User: What is the target here, and what binder does the work start from?

Model: The target is a DUF7344 domain-containing protein from Haladaptatus, and the chain shown may be only one domain of it. The binder is a nanobody, a single antibody domain that makes contact mainly through three loops, CDR1 to CDR3. Residues are numbered sequentially along each chain, not by an antibody scheme.

Target sequence: MSDDVLLGSGFGIKGEKYDDEAVENRLDTVFEMLADHQRRYVLRYLRETDDGIGSFDDLVKYIVAHDPESGNTERVVIRLYHTTLPKLEAAQFLTYDSGSGTVRYRSNPVVEELLDCVAYVE

Starting nanobody: QVQLVEYGGGSVQAGGYLRLSCVASGSTFSEYIFGWYRQAPGKERELVASINDDGIAYYADSVKGRFTISRDNAKNTVYLQMNSLKPEDTAVYYCAAFEEDDTDEDYWGQGTQVTVSS

In silico complex, binder last:
Amino acid sequence: MSDDVLLGSGFGIKGEKYDDEAVENRLDTVFEMLADHQRRYVLRYLRETDDGIGSFDDLVKYIVAHDPESGNTERVVIRLYHTTLPKLEAAQFLTYDSGSGTVRYRSNPVVEELLDCVAYVE
Amino acid sequence: QVQLVEYGGGSVQAGGYLRLSCVASGSTFSEYIFGWYRQAPGKERELVASINDDGIAYYADSVKGRFTISRDNAKNTVYLQMNSLKPEDTAVYYCAAFEEDDTDEDYWGQGTQVTVSS
């Protein structure tokens, strides 16, 4: 592991130079996903569960209770089901089984450090 | 912006069926997520079903297996097929349109009455 890679990251991210394009695209994807308030609240909730598993219904309750920009339950359900969860799943931050209503968080150290930074300034 | 008009409401006996339609005019129909909501007297409005531009549908537990939402992009129309109707389904039914992206814009129809008698 080269010292240049370690000095460049500062976060302990696996940002080795061997795969610069993948690192760049992955970081851009992380920032894009975190640029949305509902996506951030979903990831915060799931990270704090014991096993990284949550339910669609519990996510709705959490978002309505904690996101000041969420709107009412009706709006949260539509956006969560049709937009928020599909985008997070496509980016591989979670998986969603619509049959069982189960959402499983896929841990990502970069996401978790950035979520902590956002929570600090909120 | 989009304007929405609901059709197909009426009175029916329990166990019967109705098909509601919601005709959209104005902006591009394919850009929106559509939902059917209902409001019974003295109750809060509730989501019944919704459908995105790919045809993926969501259903409230109270209507799963009995109601089917669909959309016809060529006719700019969203449908709610309501089977096995119960008196509890009596309500004013509203069509709503929501942008797929993260906007606060939503559009609502005037509603159509559905009455299910025992």

User: Where does the nanobody sit, and how solid is this information?

Model: It sits on helices of the target. Phe56, Val77, Ile78 and Tyr81 offer greasy or aromatic surface, His82 and Thr83 lie alongside, and charge comes from Asp57, Glu74, Arg75, Arg79 and Lys87. In the starting model, binder Ile33, Leu47, Tyr58 and Phe98 cover the greasy part, while Asp106 pairs with target Arg75. All structures and binding effects here are computed by a model, not measured, so whether any design really binds is unknown.

User: Start with CDR3. Does the p.Glu100Arg/Glu105Tyr variant retain less affinity for the target than the starting design?

Model: No, it is predicted to hold more, so it becomes the best design so far. Both positions lie at the edge of the contact: residue 100 grazes target Thr83 and residue 105 grazes Arg75, before and after the change. The mutations swap two acids for a base and an aromatic, but the modelled contacts hardly move and don't explain the gain. Nor can it be assigned to either mutation alone.

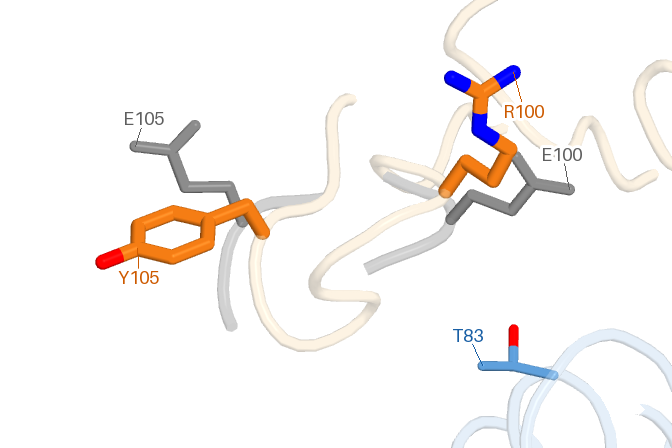
Close-up of p.Glu100Arg/Glu105Tyr near target Thr83, with the old side chains gray, the new ones orange and the target's residue blue. Here and below, any dashes link polar atoms that lie close in one sampled model; the text follows the consensus of the predictions, so the two can differ.

User: Evaluate the effect of p.Phe98Trp/Tyr105Met, also in CDR3, on the affinity of the binder for the target.

Model: Predicted affinity decreases, and the best design so far stays as it was. Phe98 rests against target Ile78, and Trp98 does the same. Met105 stays at the fringe of Arg75, as Tyr105 did. One possibility is that the larger Trp fits less comfortably, but the contacts don't show it, and the two mutations can't be separated.

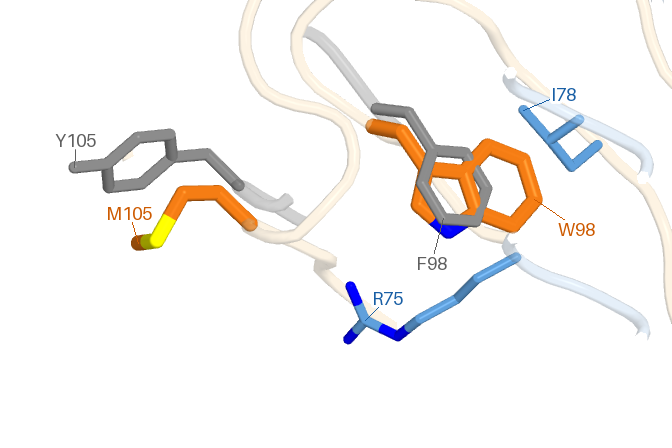
Close-up of p.Phe98Trp/Tyr105Met with target Arg75 and Ile78.

User: Kindly let me know what you would expect p.Thr103Asp to do to the strength of binding, if anything.

Model: Probably weaken it, according to the prediction, so Thr103 stays. On paper the CDR3 mutation looks attractive: Asp103 gains a salt bridge with target Arg79 and a hydrogen bond to His37, and keeps its backbone hydrogen bond to Arg75. Nearby, Arg100 bonds to the backbone of His82 and Asp101 pairs with Lys87. But residue 103 no longer touches Ile78, and Asp104 loses its backbone hydrogen bond to Arg75. Perhaps the new charge pairs don't repay those losses; a longer contact list is not always a better interface.

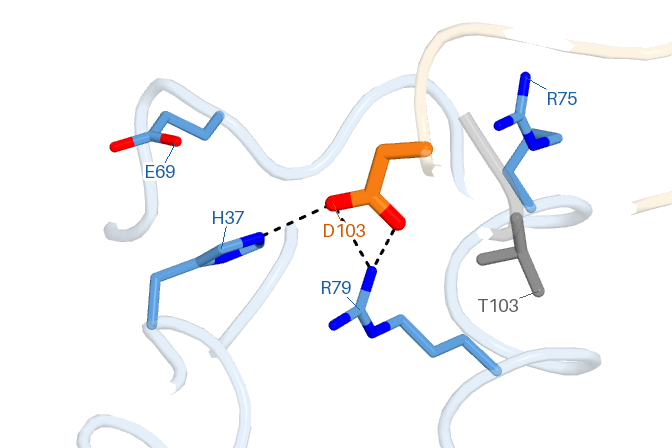
Close-up of p.Thr103Asp with target His37, Glu69, Arg75 and Arg79, the old binder laid onto the new pose.

User: Now CDR2. Tell me what p.Tyr58Leu/Tyr105Gly does to affinity for the target.

Model: The model says it lowers it, so neither mutation is kept. Tyr58 spans target Phe56, Val77 and Tyr81, whereas Leu58 reaches only Tyr81. Binder Leu47 also loses Val77, and Asp104 loses its backbone hydrogen bond to Arg75, although Asp101 gains a salt bridge with Lys87. A likely reason is that Leu is too small, and lacks the flat ring, to cover what Tyr covers. Gly105 removes a side chain at the fringe, and its share is unknown.

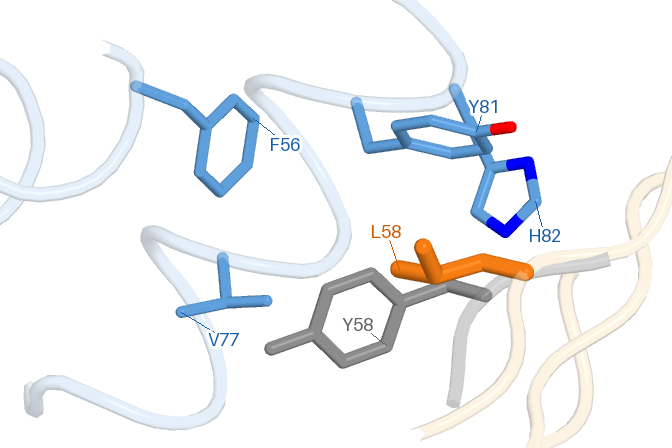
Close-up of p.Tyr58Leu with target Phe56, Val77, Tyr81 and His82.

User: Does the p.Tyr58Asp/Arg100Ser variant retain less affinity for the target than the best design so far?

Model: Yes, it is predicted to retain far less, and the best design is unchanged. Asp58 keeps Tyr81 but gives up Phe56 and Val77. Leu47 loses Val77 as well, and the backbone hydrogen bonds from Ala57 to Tyr81 and from Asp104 to Arg75 vanish. New contacts from Ser50 to Ile78 and from Asn52 to His82 don't make up for this. A small, charged side chain probably suits this greasy, aromatic surface poorly. Ser100 also replaces Arg100 near Thr83, so the blame may be shared.

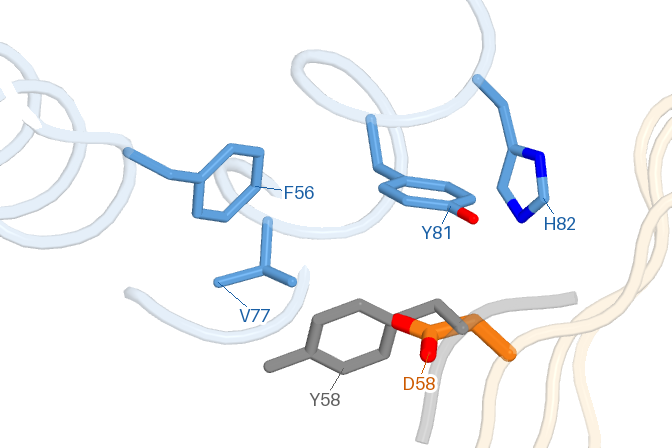
Close-up of p.Tyr58Asp with target Phe56, Val77, Tyr81 and His82.

User: Evaluate the effect of p.Ile33Val/Thr103Ile/Tyr105Gln on the affinity of the binder for the target.

Model: Affinity is predicted to decrease, and none of the three is carried forward. Residue 33, in CDR1, leans on target His82 as either Ile or Val. In CDR3, Ile103 keeps the backbone hydrogen bond to Arg75 and the contact with Ile78, and even adds Arg79. Gln105 remains peripheral. Nothing in these contacts accounts for the drop, and the trio can't be untangled.

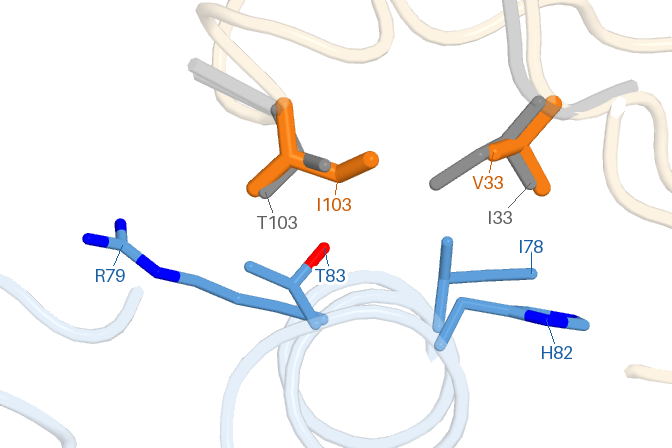
Close-up of p.Ile33Val and p.Thr103Ile with target Ile78, Arg79, His82 and Thr83.

User: Kindly let me know what you would expect p.Ile33Asn/Phe98Leu/Asp102Ile to do to the strength of binding, if anything.

Model: Probably weaken it a great deal, by the prediction, so all three are dropped. Before the change, Ile33 touches His82, Phe98 covers Ile78, and Asp102 has no steady partner. Afterwards the model can't place the binder with confidence, so there are no new contacts to interpret. Polar Asn33 in place of greasy Ile33 is a plausible contributor, but the other two mutations could matter too.

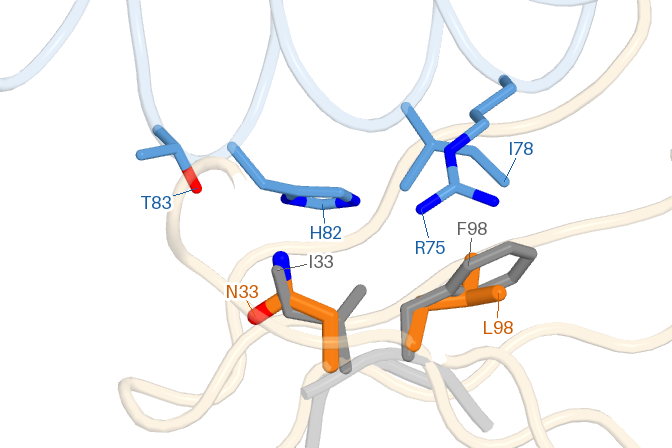
Close-up of p.Ile33Asn and p.Phe98Leu with target Arg75, Ile78, His82 and Thr83.

User: Tell me what p.Asn52Ser/Tyr58Trp/Phe98His does to affinity for the target.

Model: It is predicted to raise it, so this variant becomes the best design so far, carrying Ser52, Trp58 and His98. Each new side chain keeps its predecessor's partners: Ser52 against His82, Trp58 across Phe56, Val77 and Tyr81, and His98 on Ile78. In addition, Ile56 now touches Tyr81, and the Arg100 side chain bonds to the backbone of His82. Trp58 offers a broader aromatic surface, which may help, but the three mutations arrive together and none can claim the gain.

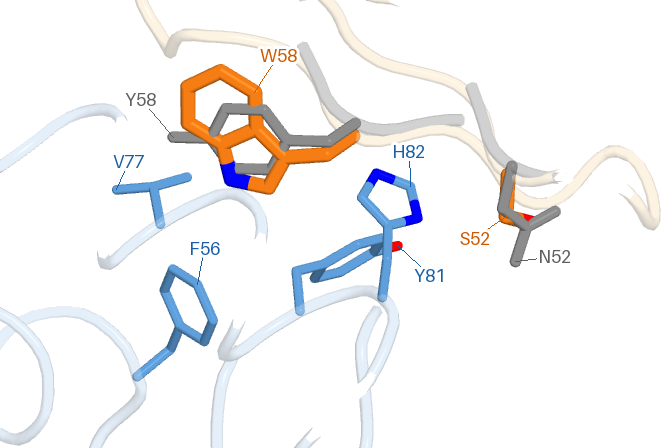
Close-up of p.Asn52Ser and p.Tyr58Trp with target Phe56, Val77, Tyr81 and His82.

User: Does the p.Ile56Ala variant retain less affinity for the target than the best design so far?

Model: No, it is predicted to hold more, and Ala56 is carried forward. This is a single mutation in CDR2, so the gain belongs to it. Ile56 lies against target Tyr81, while Ala56 only skims Tyr81 and His82. The contacts would suggest a loss, so they don't explain the result. Perhaps the smaller side chain relieves some crowding, but that is a guess.

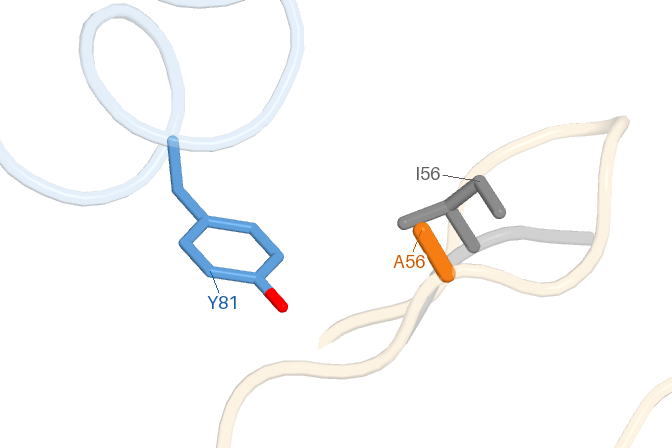
Close-up of p.Ile56Ala with target Tyr81.

User: Evaluate the effect of p.Ala57Asp, next door in CDR2, on the affinity of the binder for the target.

Model: No discernible effect on affinity is predicted, and the best design keeps Ala57. The contact here is a hydrogen bond from the binder's own backbone to target Tyr81, and it survives the mutation. Since the side chain doesn't make that bond, it is reasonable that changing it matters little.

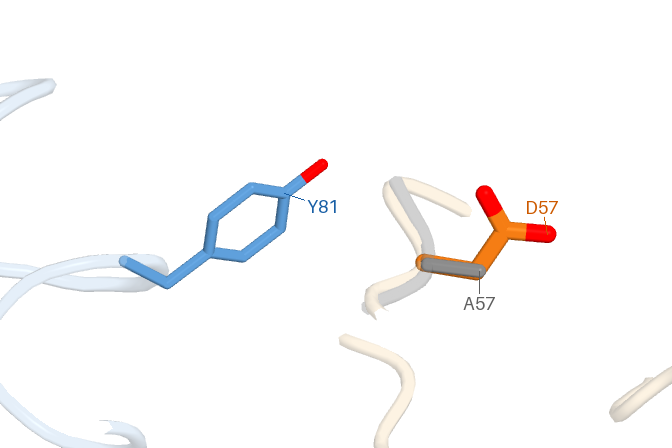
Close-up of p.Ala57Asp with target Tyr81.

User: Back to CDR1. Kindly let me know what you would expect p.Ile33Tyr to do to the strength of binding, if anything.

Model: Probably weaken it severely, the model predicts, so Ile33 stays. Tyr33 still meets target Ile78 and His82, just as Ile33 does. The one listed loss is elsewhere: the backbone hydrogen bond from Arg100 to Thr83. The likeliest reading is that Tyr is too bulky for this spot and disturbs its surroundings. With a single mutation, the effect clearly belongs to position 33.

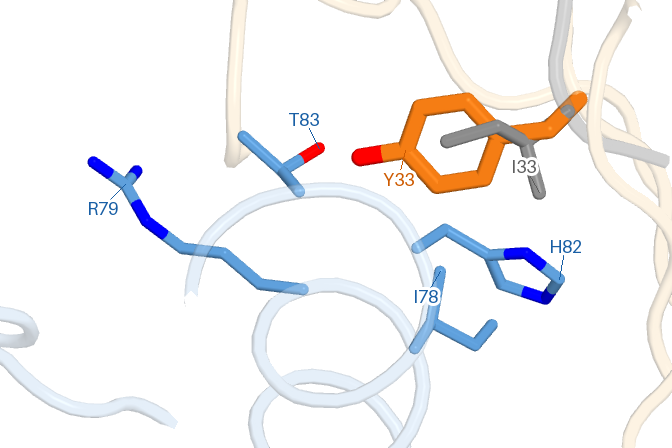
Close-up of p.Ile33Tyr with target Ile78, Arg79, His82 and Thr83.

User: Tell me what p.Trp58Asp/Arg100Glu does to affinity for the target.

Model: It is predicted to lower it sharply, and the best design so far stands. Asp58 holds on to Tyr81 but loses Phe56 and Val77, and Leu47 loses Val77 too. Glu100 gives up Arg100's side-chain bond to the backbone of His82 and its backbone bond to Thr83; it touches Thr83 and makes a backbone bond to Arg79 instead. Swapping a broad aromatic for a small acid probably costs much of the greasy contact, though Glu100 may contribute.

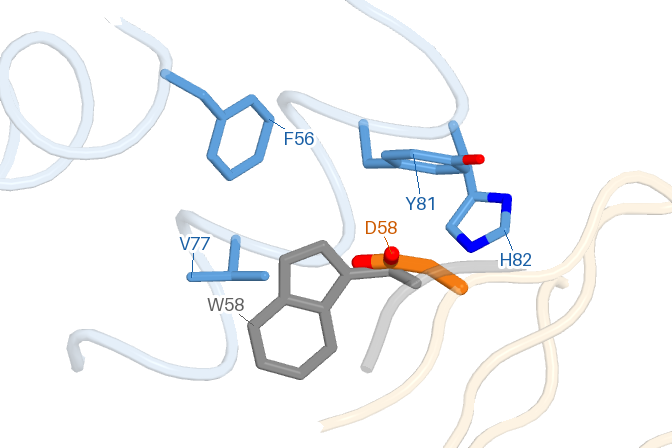
Close-up of p.Trp58Asp with target Phe56, Val77, Tyr81 and His82.

User: Does the p.Ile51Pro/Ala57Glu/Asp106Glu variant retain less affinity for the target than the best design so far?

Model: Yes, it is predicted to retain less, so none of these mutations is kept. In CDR3, Glu106 preserves the salt bridge with target Arg75, as expected from its matching charge. The visible changes lie elsewhere. Residue 57 loses its backbone hydrogen bond to Tyr81, though Ala56 picks one up; Ser52 leaves His82; and Arg100 loses its backbone bond to Thr83. Pro51, at the edge of His82, stiffens the CDR2 backbone and might be involved, but the variant doesn't isolate it.

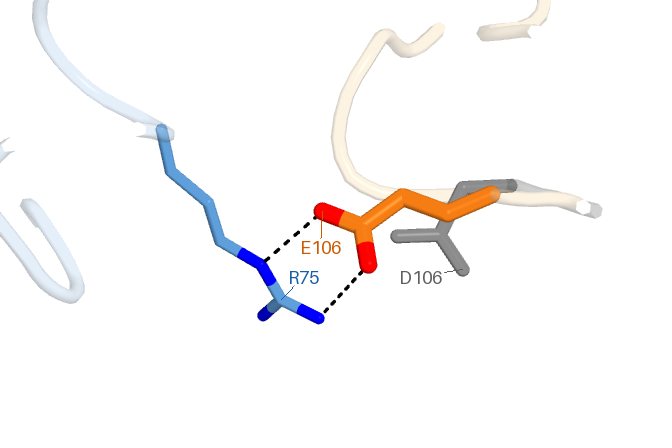
Close-up of p.Asp106Glu with target Arg75.

User: Evaluate the effect of p.Ser52Asn/Trp58Tyr/Arg100Glu on the affinity of the binder for the target.

Model: Affinity is predicted to decrease, and the best design is unchanged. Asn52 still meets His82, and Tyr58 still covers Phe56, Val77 and Tyr81. The visible loss is at position 100, where Glu only grazes Thr83 and both Arg100 hydrogen bonds, to the His82 backbone and to Thr83, are gone. That may be the main cost, but the other two mutations can't be cleared.

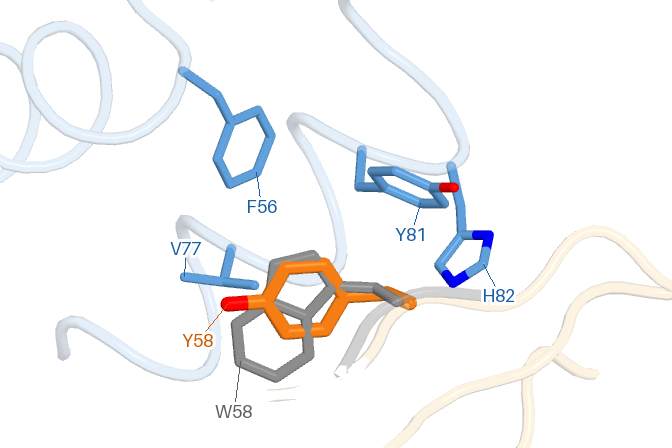
Close-up of p.Trp58Tyr with target Phe56, Val77, Tyr81 and His82.

User: Kindly let me know what you would expect p.Ser52Asn/Asp106Gln to do to the strength of binding, if anything.

Model: Probably weaken it, on the model's evidence, so Ser52 and Asp106 remain. Asn52 keeps the contact with His82. Gln106 carries no charge, so the salt bridge with target Arg75 disappears and only a marginal touch is left. Arg100 also loses its backbone hydrogen bond to Thr83. The lost charge pair is a sensible suspect, with Asn52 as a possible accomplice.

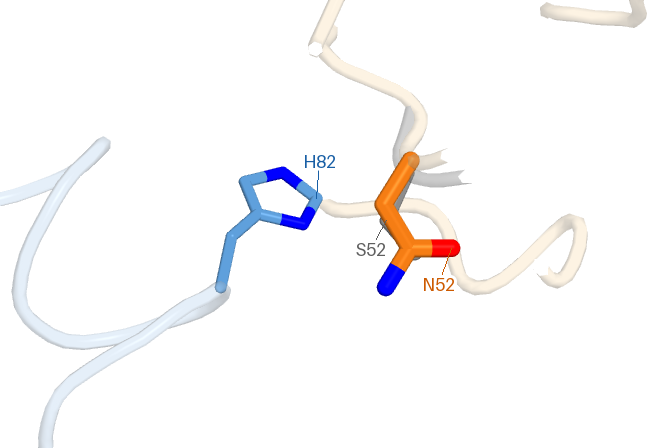
Close-up of p.Ser52Asn with target His82.

User: Tell me what p.Asp104Phe does to affinity for the target.

Model: It is predicted to leave it essentially unchanged, and the best design keeps Asp104. In CDR3, Asp104 forms a salt bridge with target Arg75; Phe104 lies against the same Arg75 instead. The broad contact of the ring may roughly offset the lost charge pair.

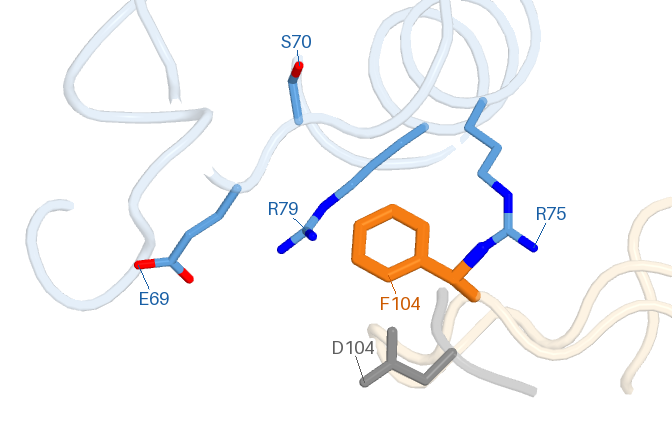
Close-up of p.Asp104Phe with target Glu69, Ser70, Arg75 and Arg79.

User: Does the p.Ile33Pro/Ala57Met/Asp104Thr variant retain less affinity for the target than the best design so far?

Model: Yes, far less by the prediction, and the mutations are discarded. The model finds no placement it trusts, so the former contacts of Ile33 with Ile78 and His82, of Ala57 with Tyr81 and of Asp104 with Arg75 have no reliable replacements to compare. Pro33 is a reasonable suspect, since positions 57 and 104 each tolerate another single mutation, but Met57 and Thr104 are not tested alone.

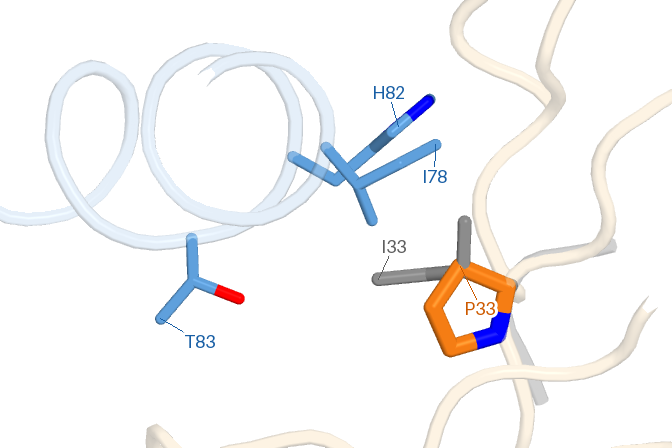
Close-up of p.Ile33Pro with target Ile78, His82 and Thr83.

User: Which design comes out on top, then?

Model: The one carrying Ser52, Ala56, Trp58, His98, Arg100 and Tyr105. It is predicted to bind far better than the starting nanobody, and its modelled interface is confident.

Final nanobody: QVQLVEYGGGSVQAGGYLRLSCVASGSTFSEYIFGWYRQAPGKERELVASISDDGAAWYADSVKGRFTISRDNAKNTVYLQMNSLKPEDTAVYYCAAHERDDTDYDYWGQGTQVTVSS

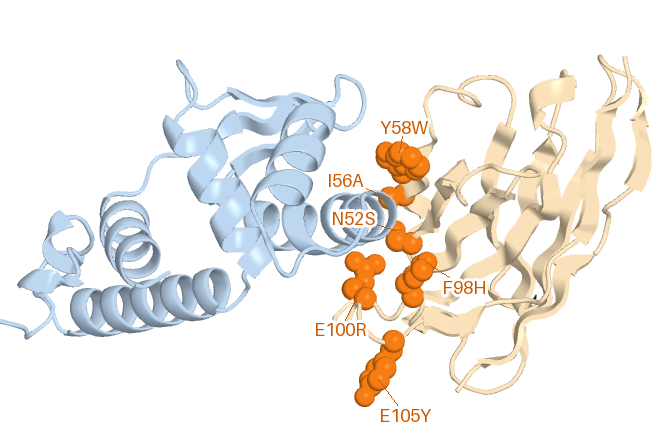
The whole final complex, with the target pale blue, the binder pale orange, and the side chains that differ from the start shown as orange spheres.

User: So what does this target want from a binder?

Model: The predictions favor a greasy, aromatic core with charge-matched edges. At position 58, use a broad aromatic, Trp or Tyr, to cover target Phe56, Val77 and Tyr81. Leu and Asp both lose ground there, though always alongside another mutation. At 33, keep Ile against Ile78 and His82: Tyr alone is predicted to be far worse, and variants with Val, Asn or Pro also fall. Leu47 adds greasy contact with Val77 and Ile78.

User: And the rest of CDR2 and CDR3?

Model: Small residues suit CDR2: Ala56 is a gain on its own, and Ser52 belongs to the best design, although its separate effect is unknown. Position 57 works through its backbone and tolerates Asp. In CDR3, Arg100 is favored for its bonds to His82 and Thr83; Ser and Glu appear only in losing variants, always with a change at 58. His98 sits well on Ile78, but its own contribution is not isolated. Keep Thr103, since Asp alone is predicted to weaken binding despite its new salt bridge.

User: What about charge?

Model: Acids at 104 and 106 answer target Arg75, and Asp101 answers Lys87. Position 104 also accepts Phe, while losing the charge at 106 looks risky, though that is seen only alongside Asn52. Avoid acids at 58, bulk at 33, and judging a mutation by its contact count alone.